Designing a minibinder against a RimI-like acetylase

The target is a ribosomal protein S18 acetylase RimI-like enzyme from Alphaproteobacteria, or possibly one domain of it.

Target sequence: MLRRAIIADIPRLKIIRSSVVENVLGDASRVLDAHYEWFVVNPGIFLWKEQSEIVAFSAADPRDGSIWALFVLPEFESRGIGSALLEASCNVLKAAGLSRAWLTTDPGTRAERFYRNAGWEVVGTKNDELLLERIF

Starting binder, 77 residues: SNEEFERILAEIKALIEQAQASEDPDEARKLYQQAAAKLYELGAVLDIKDPEQYAKHQAILDKFWEAFTEFMAEQNQ

The predicted pose of the binder on its target:
Amino acid sequence: MLRRAIIADIPRLKIIRSSVVENVLGDASRVLDAHYEWFVVNPGIFLWKEQSEIVAFSAADPRDGSIWALFVLPEFESRGIGSALLEASCNVLKAAGLSRAWLTTDPGTRAERFYRNAGWEVVGTKNDELLLERIF
Amino acid sequence: SNEEFERILAEIKALIEQAQASEDPDEARKLYQQAAAKLYELGAVLDIKDPEQYAKHQAILDKFWEAFTEFMAEQNQ
């Protein structure tokens, strides 16, 4: 079930992000807590619930046209949840009048294949990551 | 201020209603984009600790995204 996030959801969203990112060595705490509140209020963060449990979320940043977050718990992958959340987040960018979205992801990963299958194209690199773009 | 919040909220409601009533897809898109810009203004004056403002803010967000998502789906057929 897709819905918008509310402030009360933020602690769970952080847990989801940490759970997905902790499978990769790195700085999982780069995103500041204040960023979540901004995205909830400046809409938005979208989330997916399965039987009362939040299992995924996404957000776009209309200030720069990026997908700020897309995280799906591994047990819930390959069910169309990521695609539904990505579409909701792209609608945020479309509502802002943007004609494209961008994001970065690590090369050679399951995430890269997901975005390519969703119609995103590699247009360069940024900070040793692939830069992907979706034209609307 | 609550007065500023209510003024912006009313403007958003009017823009959404105008967009939904429009028979011109280009006009409707522009009206939704104006409403979206006003949503950011509303968020900037929102007092998160005020439960009435917060509830109204959540309601208008739900209304906007439901309407805009339906509009976008109709454009893609």

The target's site runs from Arg4 and Ile7, across Val41, Pro43, Phe46 and Pro62, to a helix bearing Asn91 through Ala95. The binder faces it with its second and third helices and the loop between them. All structures and binding effects here are computed predictions, not experimental findings. Each round alters the template, meaning the best design so far.

1. Q: What does Q33F, in the binder's second helix, do? A: The modelled interaction gets weaker. Gln33 rests against target Gly97, and phenylalanine reaches Ala95 as well. The contacts do not explain the loss.

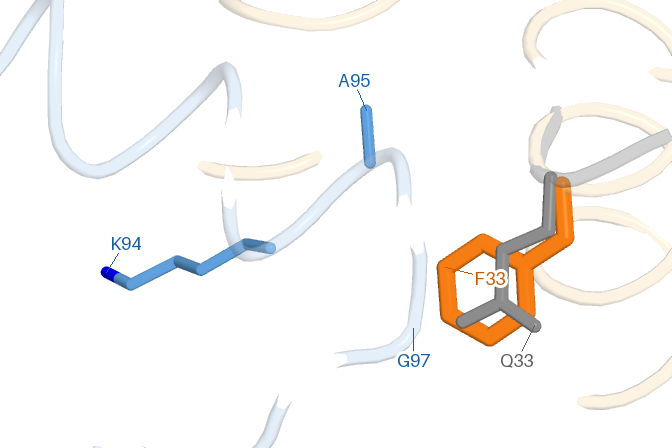
Q33F near target Lys94, Ala95 and Gly97, with the old side chain gray, the new one orange and target residues blue. These views use one predicted model apiece and draw its polar contacts as dashes; only those that persist from model to model count as bonds in the text.

2. Q: How does M72K, in the third helix, fare? A: The design is far less likely to bind, by the model. Met72 lies against target Lys94, whereas the variant cannot be placed reliably. Repulsion between the two lysines is a plausible cause.

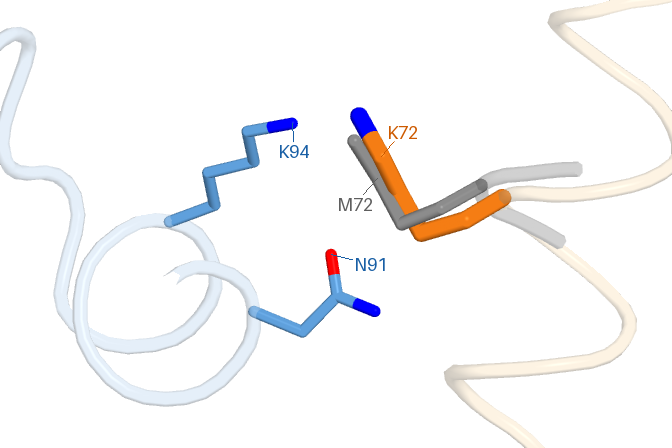
M72K with target Asn91 and Lys94.

3. Q: What follows from A36S/W65I? A: The calculation strongly disfavors the pair. In the template, Ala36 touches target Ala95, while Trp65 spans target Pro43, Phe46, Asn91, Val92 and Ala95. No dependable binding arrangement remains. Isoleucine probably cannot cover tryptophan's broad footprint, but the polar serine may also contribute.

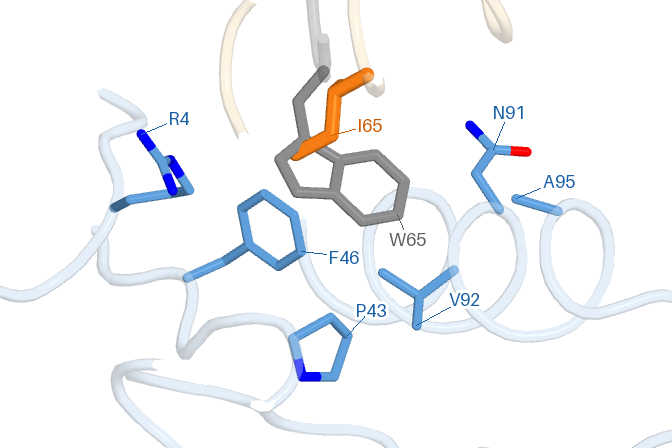
W65I with target Arg4, Pro43, Phe46, Asn91, Val92 and Ala95.

4. Q: And A36W, in the second helix? A: This is expected to be a weaker binder. Tryptophan extends alanine's contact with target Ala95 to Pro43, Pro62, Val92 and Ala96, but binder Tyr40 loses target Pro43. The two large rings may compete for space.

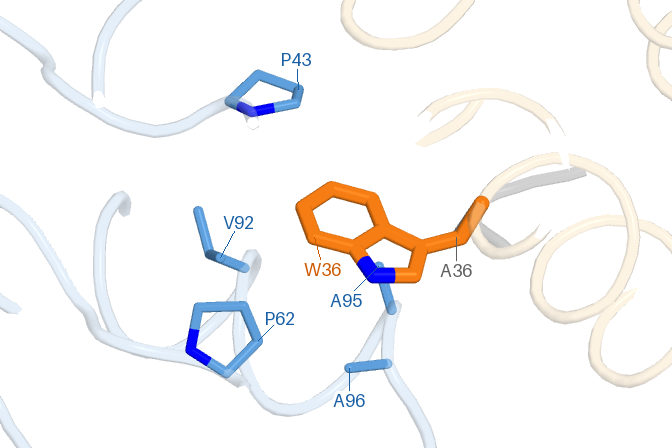
A36W with target Pro43, Pro62, Val92, Ala95 and Ala96.

5. Q: What happens with M72H? A: The modelled interface deteriorates. Histidine keeps methionine's contact with target Lys94 and adds a hydrogen bond to it. Such a bond may gain little when water can satisfy the lysine just as well.

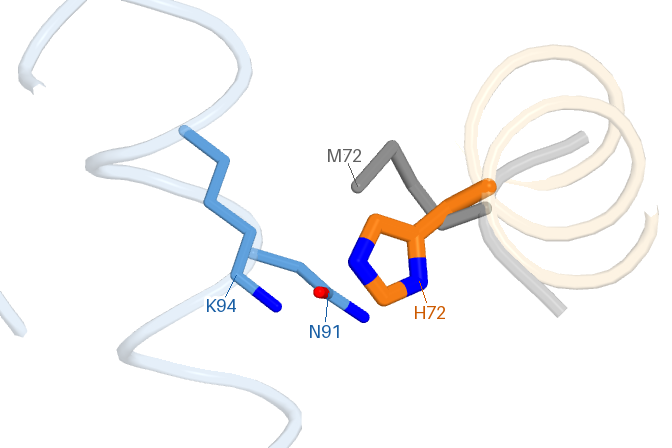
M72H with target Asn91 and Lys94.

6. Q: What is the effect of L61W, in the third helix? A: Binding becomes less likely, by the model. Like leucine, tryptophan meets target Arg4 and Pro43, and it also hydrogen-bonds to the backbone of Val41. Its bulk may cost more than that bond repays.

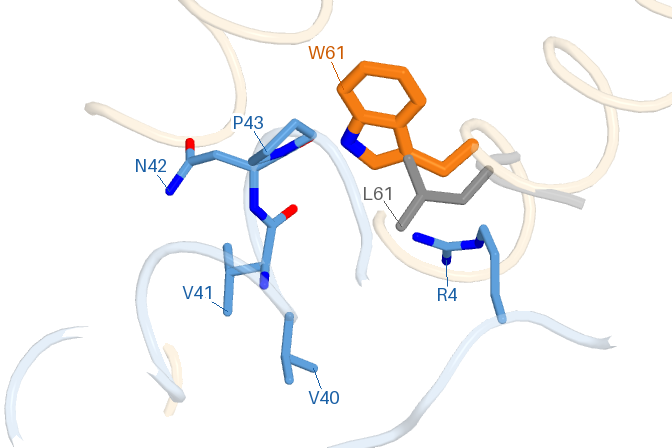
L61W with target Arg4, Val40, Val41, Asn42 and Pro43.

7. Q: How does F68Y/M72E compare with the template? A: The modelled interaction gets stronger, and this becomes the template. Tyr68 retains phenylalanine's contacts with target Asn91, Lys94 and Ala95 and adds a hydrogen bond to the Ala95 backbone. Position 72 shifts from target Lys94 to Asn91. Glutamate's negative charge may suit the nearby lysine, although no salt bridge appears. Neither substitution can be credited alone.

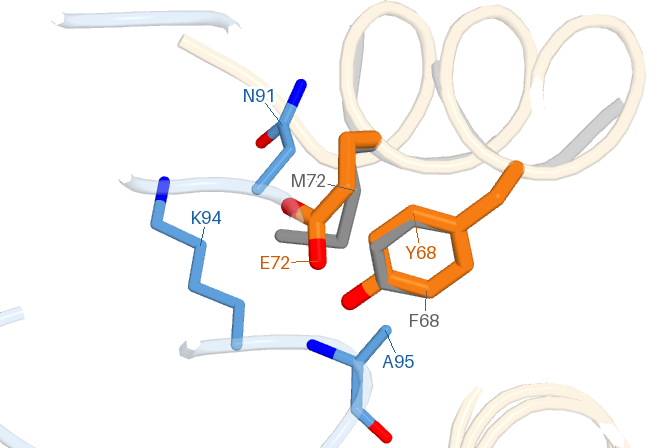
F68Y/M72E with target Asn91, Lys94 and Ala95.

8. Q: What about I48V/F64Y, in the loop and third helix? A: The calculation disfavors it. Position 48 still touches target Ile7, and position 64 still touches target Ala95. A shorter valine or an added hydroxyl could fit these nonpolar partners less well, but the contacts do not settle it.

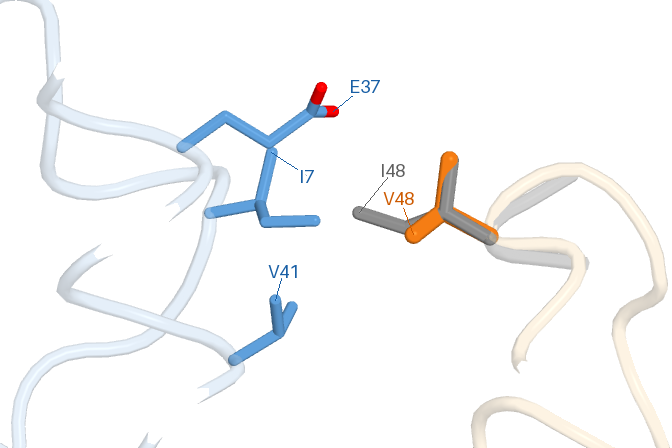
I48V with target Ile7, Glu37 and Val41.

9. Q: Where does Y40M/L61W lead? A: To a design expected to be a much weaker binder. Tyr40 covers target Asn42, Pro43 and Pro62, and Leu61 meets target Arg4 and Pro43; with both replaced, the binder's placement is uncertain. L61W is already unfavorable in round 6, and removing the tyrosine ring may further unsettle the area around target Pro43.

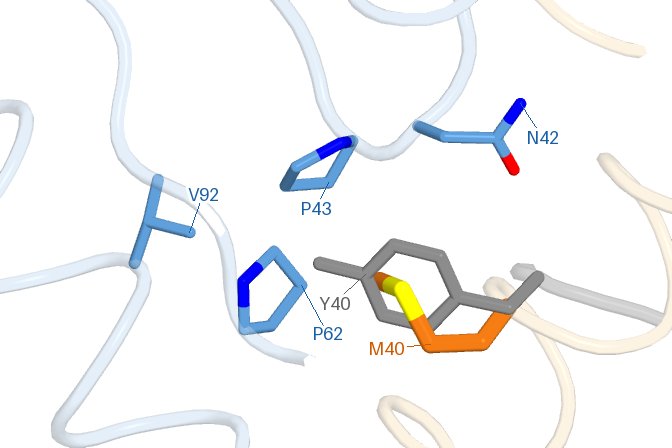
Y40M with target Asn42, Pro43, Pro62 and Val92.

10. Q: What does T69F do in the third helix? A: The modelled interface improves, so Phe69 joins the template. Threonine only grazes target Asn91, while phenylalanine settles against Phe46, Ala88 and Asn91. Covering this additional, largely nonpolar surface apparently outweighs binder Trp65 losing touch with target Asn91.

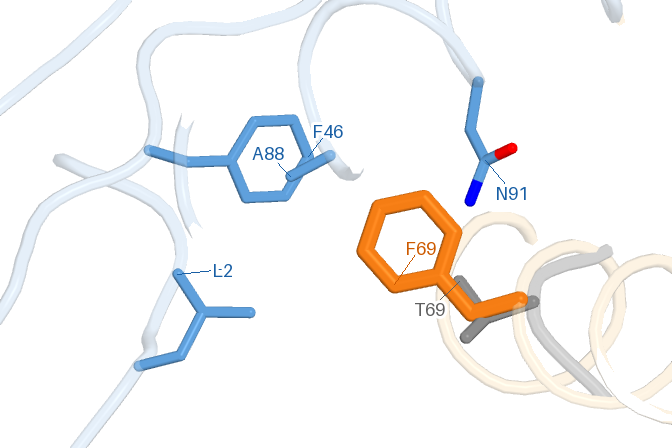
T69F with target Leu2, Phe46, Ala88 and Asn91.

11. Q: How does the same helix respond to Y54K? A: The modelled interaction weakens. Tyr54 leans on target Ile7 and hydrogen-bonds to its backbone, whereas lysine makes no lasting contact. Binder Phe69 picks up target Leu2, which seems not to make up the loss.

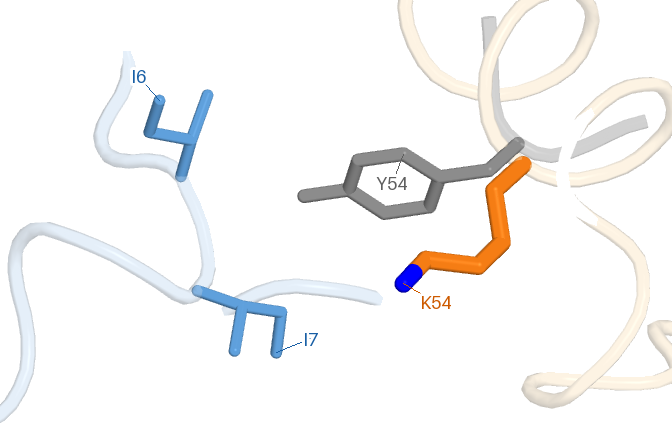
Y54K with target Ile6 and Ile7.

12. Q: What comes of A36F/Y40M? A: The calculation favors the pair, which is carried forward. Phe36 expands from target Ala95 to Pro43, Pro62, Val92 and Ala96. Met40 keeps target Asn42 and Pro62, leaves Pro43 and gains Trp38, while binder Trp65 regains target Asn91. Flexible methionine may make room for the new ring, though this round cannot separate their contributions.

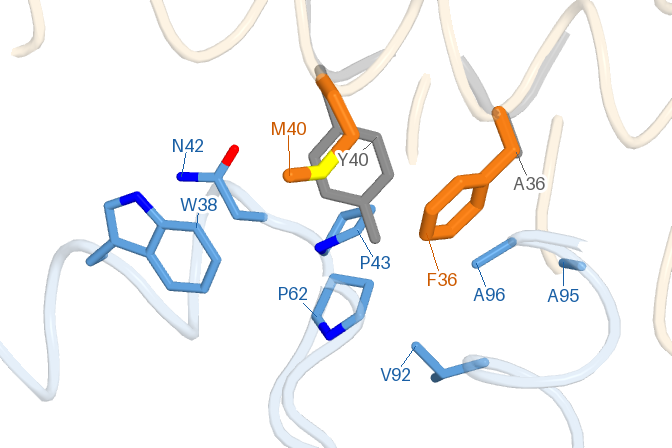
A36F/Y40M with target Trp38, Asn42, Pro43, Pro62, Val92, Ala95 and Ala96.

13. Q: What is the result of F36L/Q58I? A: The design is much less likely to bind, by the model. Leu36 lacks phenylalanine's contacts with target Pro62 and Val92, and binder Phe69 loses target Ala88. Ile58 preserves glutamine's hydrogen bond to target Arg4, since that bond uses the binder's backbone. Looser packing probably contributes, but either substitution could be responsible.

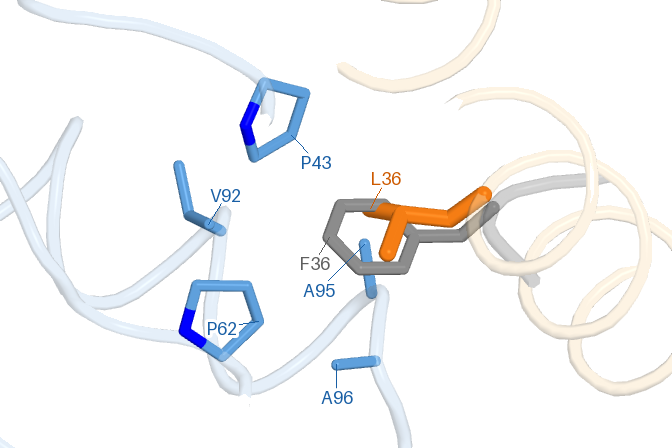
F36L with target Pro43, Pro62, Val92, Ala95 and Ala96.

14. Q: How does D62S/F69R turn out? A: A weaker binder is expected. Asp62's salt bridge to target Arg4 becomes a hydrogen bond from neutral serine. Arg69 holds none of phenylalanine's contacts, binder Trp65 loses target Pro43, and binder Tyr68 loses target Asn91. Lost charge pairing and lost nonpolar packing may both matter.

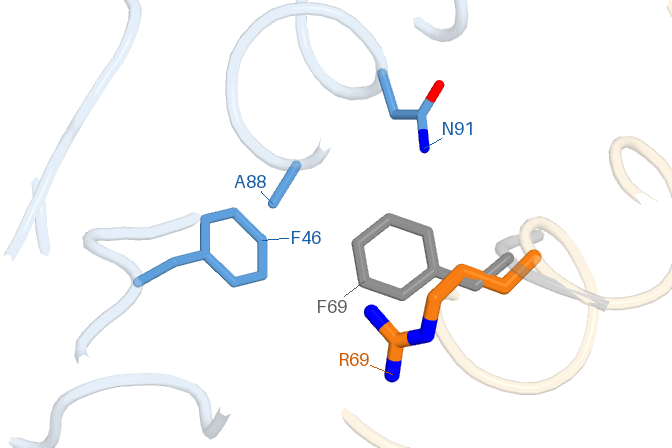
F69R with target Phe46, Ala88 and Asn91.

15. Q: And F64Q/F69T? A: The modelled interface deteriorates sharply. Gln64 merely brushes target Ala95, where phenylalanine sat, and Thr69 makes no consistent contact. Binder Trp65 gains target Ala88 but loses Ala95, Pro43 and its hydrogen bond to the Pro43 backbone. The flanking rings may help hold the tryptophan in position.

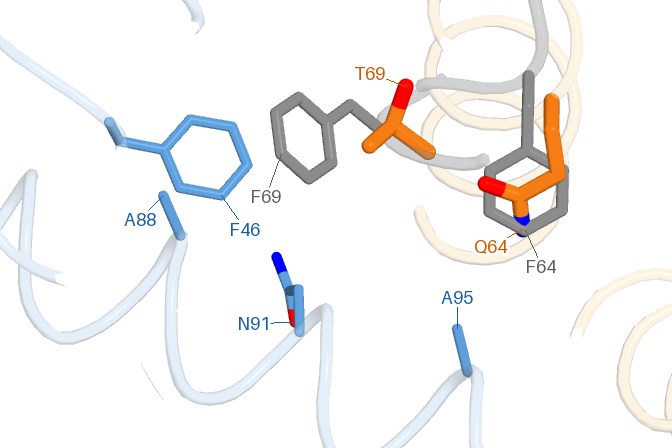
F64Q/F69T with target Phe46, Ala88, Asn91 and Ala95.

16. Q: What does F36L do alone? A: The calculation disfavors it. Leucine keeps target Pro43, Ala95 and Ala96 but misses Pro62 and Val92, suggesting that it underfills the space. The drop is smaller than in round 13, so Q58I probably adds to that loss, for reasons its own contacts leave unclear.

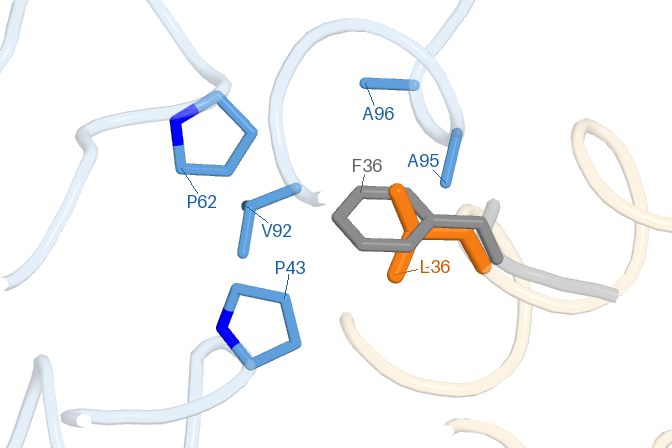
F36L with target Pro43, Pro62, Val92, Ala95 and Ala96.

17. Q: How does F36Y fare? A: The modelled interaction gets weaker. Tyrosine keeps phenylalanine's target contacts except Val92, while binder Met40 loses target Pro62 and binder Trp65 loses target Asn91. The hydroxyl may fit poorly in this nonpolar patch and shift its neighbors.

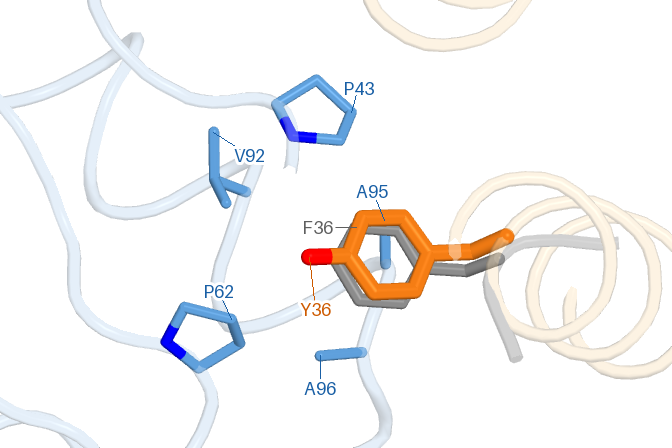
F36Y with target Pro43, Pro62, Val92, Ala95 and Ala96.

The best design is the template from round 12, carrying A36F/Y40M/F68Y/T69F/M72E. It is expected to be a much stronger binder than the start, and its interface is predicted with confidence.

Final sequence: SNEEFERILAEIKALIEQAQASEDPDEARKLYQQAFAKLMELGAVLDIKDPEQYAKHQAILDKFWEAYFEFEAEQNQ

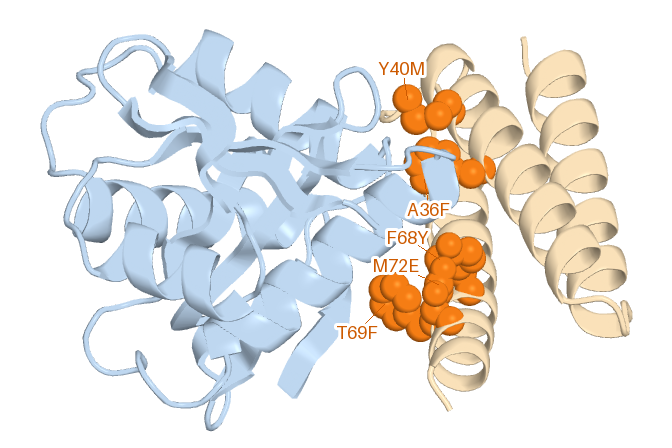
The final complex, with the target pale blue, the binder pale orange and side chains that differ from the start as orange spheres.

For this target, the predictions favor an aromatic cluster over a mostly nonpolar surface. Binder Trp65 spans target Pro43, Phe46, Val92 and Ala95, with binder Phe64 beside it and Phe69 extending the cover to target Ala88. Binder Phe36, paired with flexible Met40, fills the patch between target Pro43, Pro62 and Val92.

Around this core, they favor binder Tyr54 and Tyr68, which combine packing with hydrogen bonds to the backbones of target Ile7 and Ala95, respectively. Binder Ile48 stays against target Ile7, and Leu61, Gln58 and acidic Asp62 stay by target Arg4. Binder Glu72 is favored together with Tyr68.

The calculations argue against lysine or histidine at binder position 72, tryptophan at 61, phenylalanine at 33, and replacing the rings at 54, 64, 65 and 69 with smaller or charged side chains, though several of those changes appear only in pairs. At 36, leucine and tyrosine fall short of phenylalanine, and tryptophan is disfavored alongside Tyr40. An extra contact helps the predicted binding only in some settings, so fit with neighboring side chains deserves equal attention.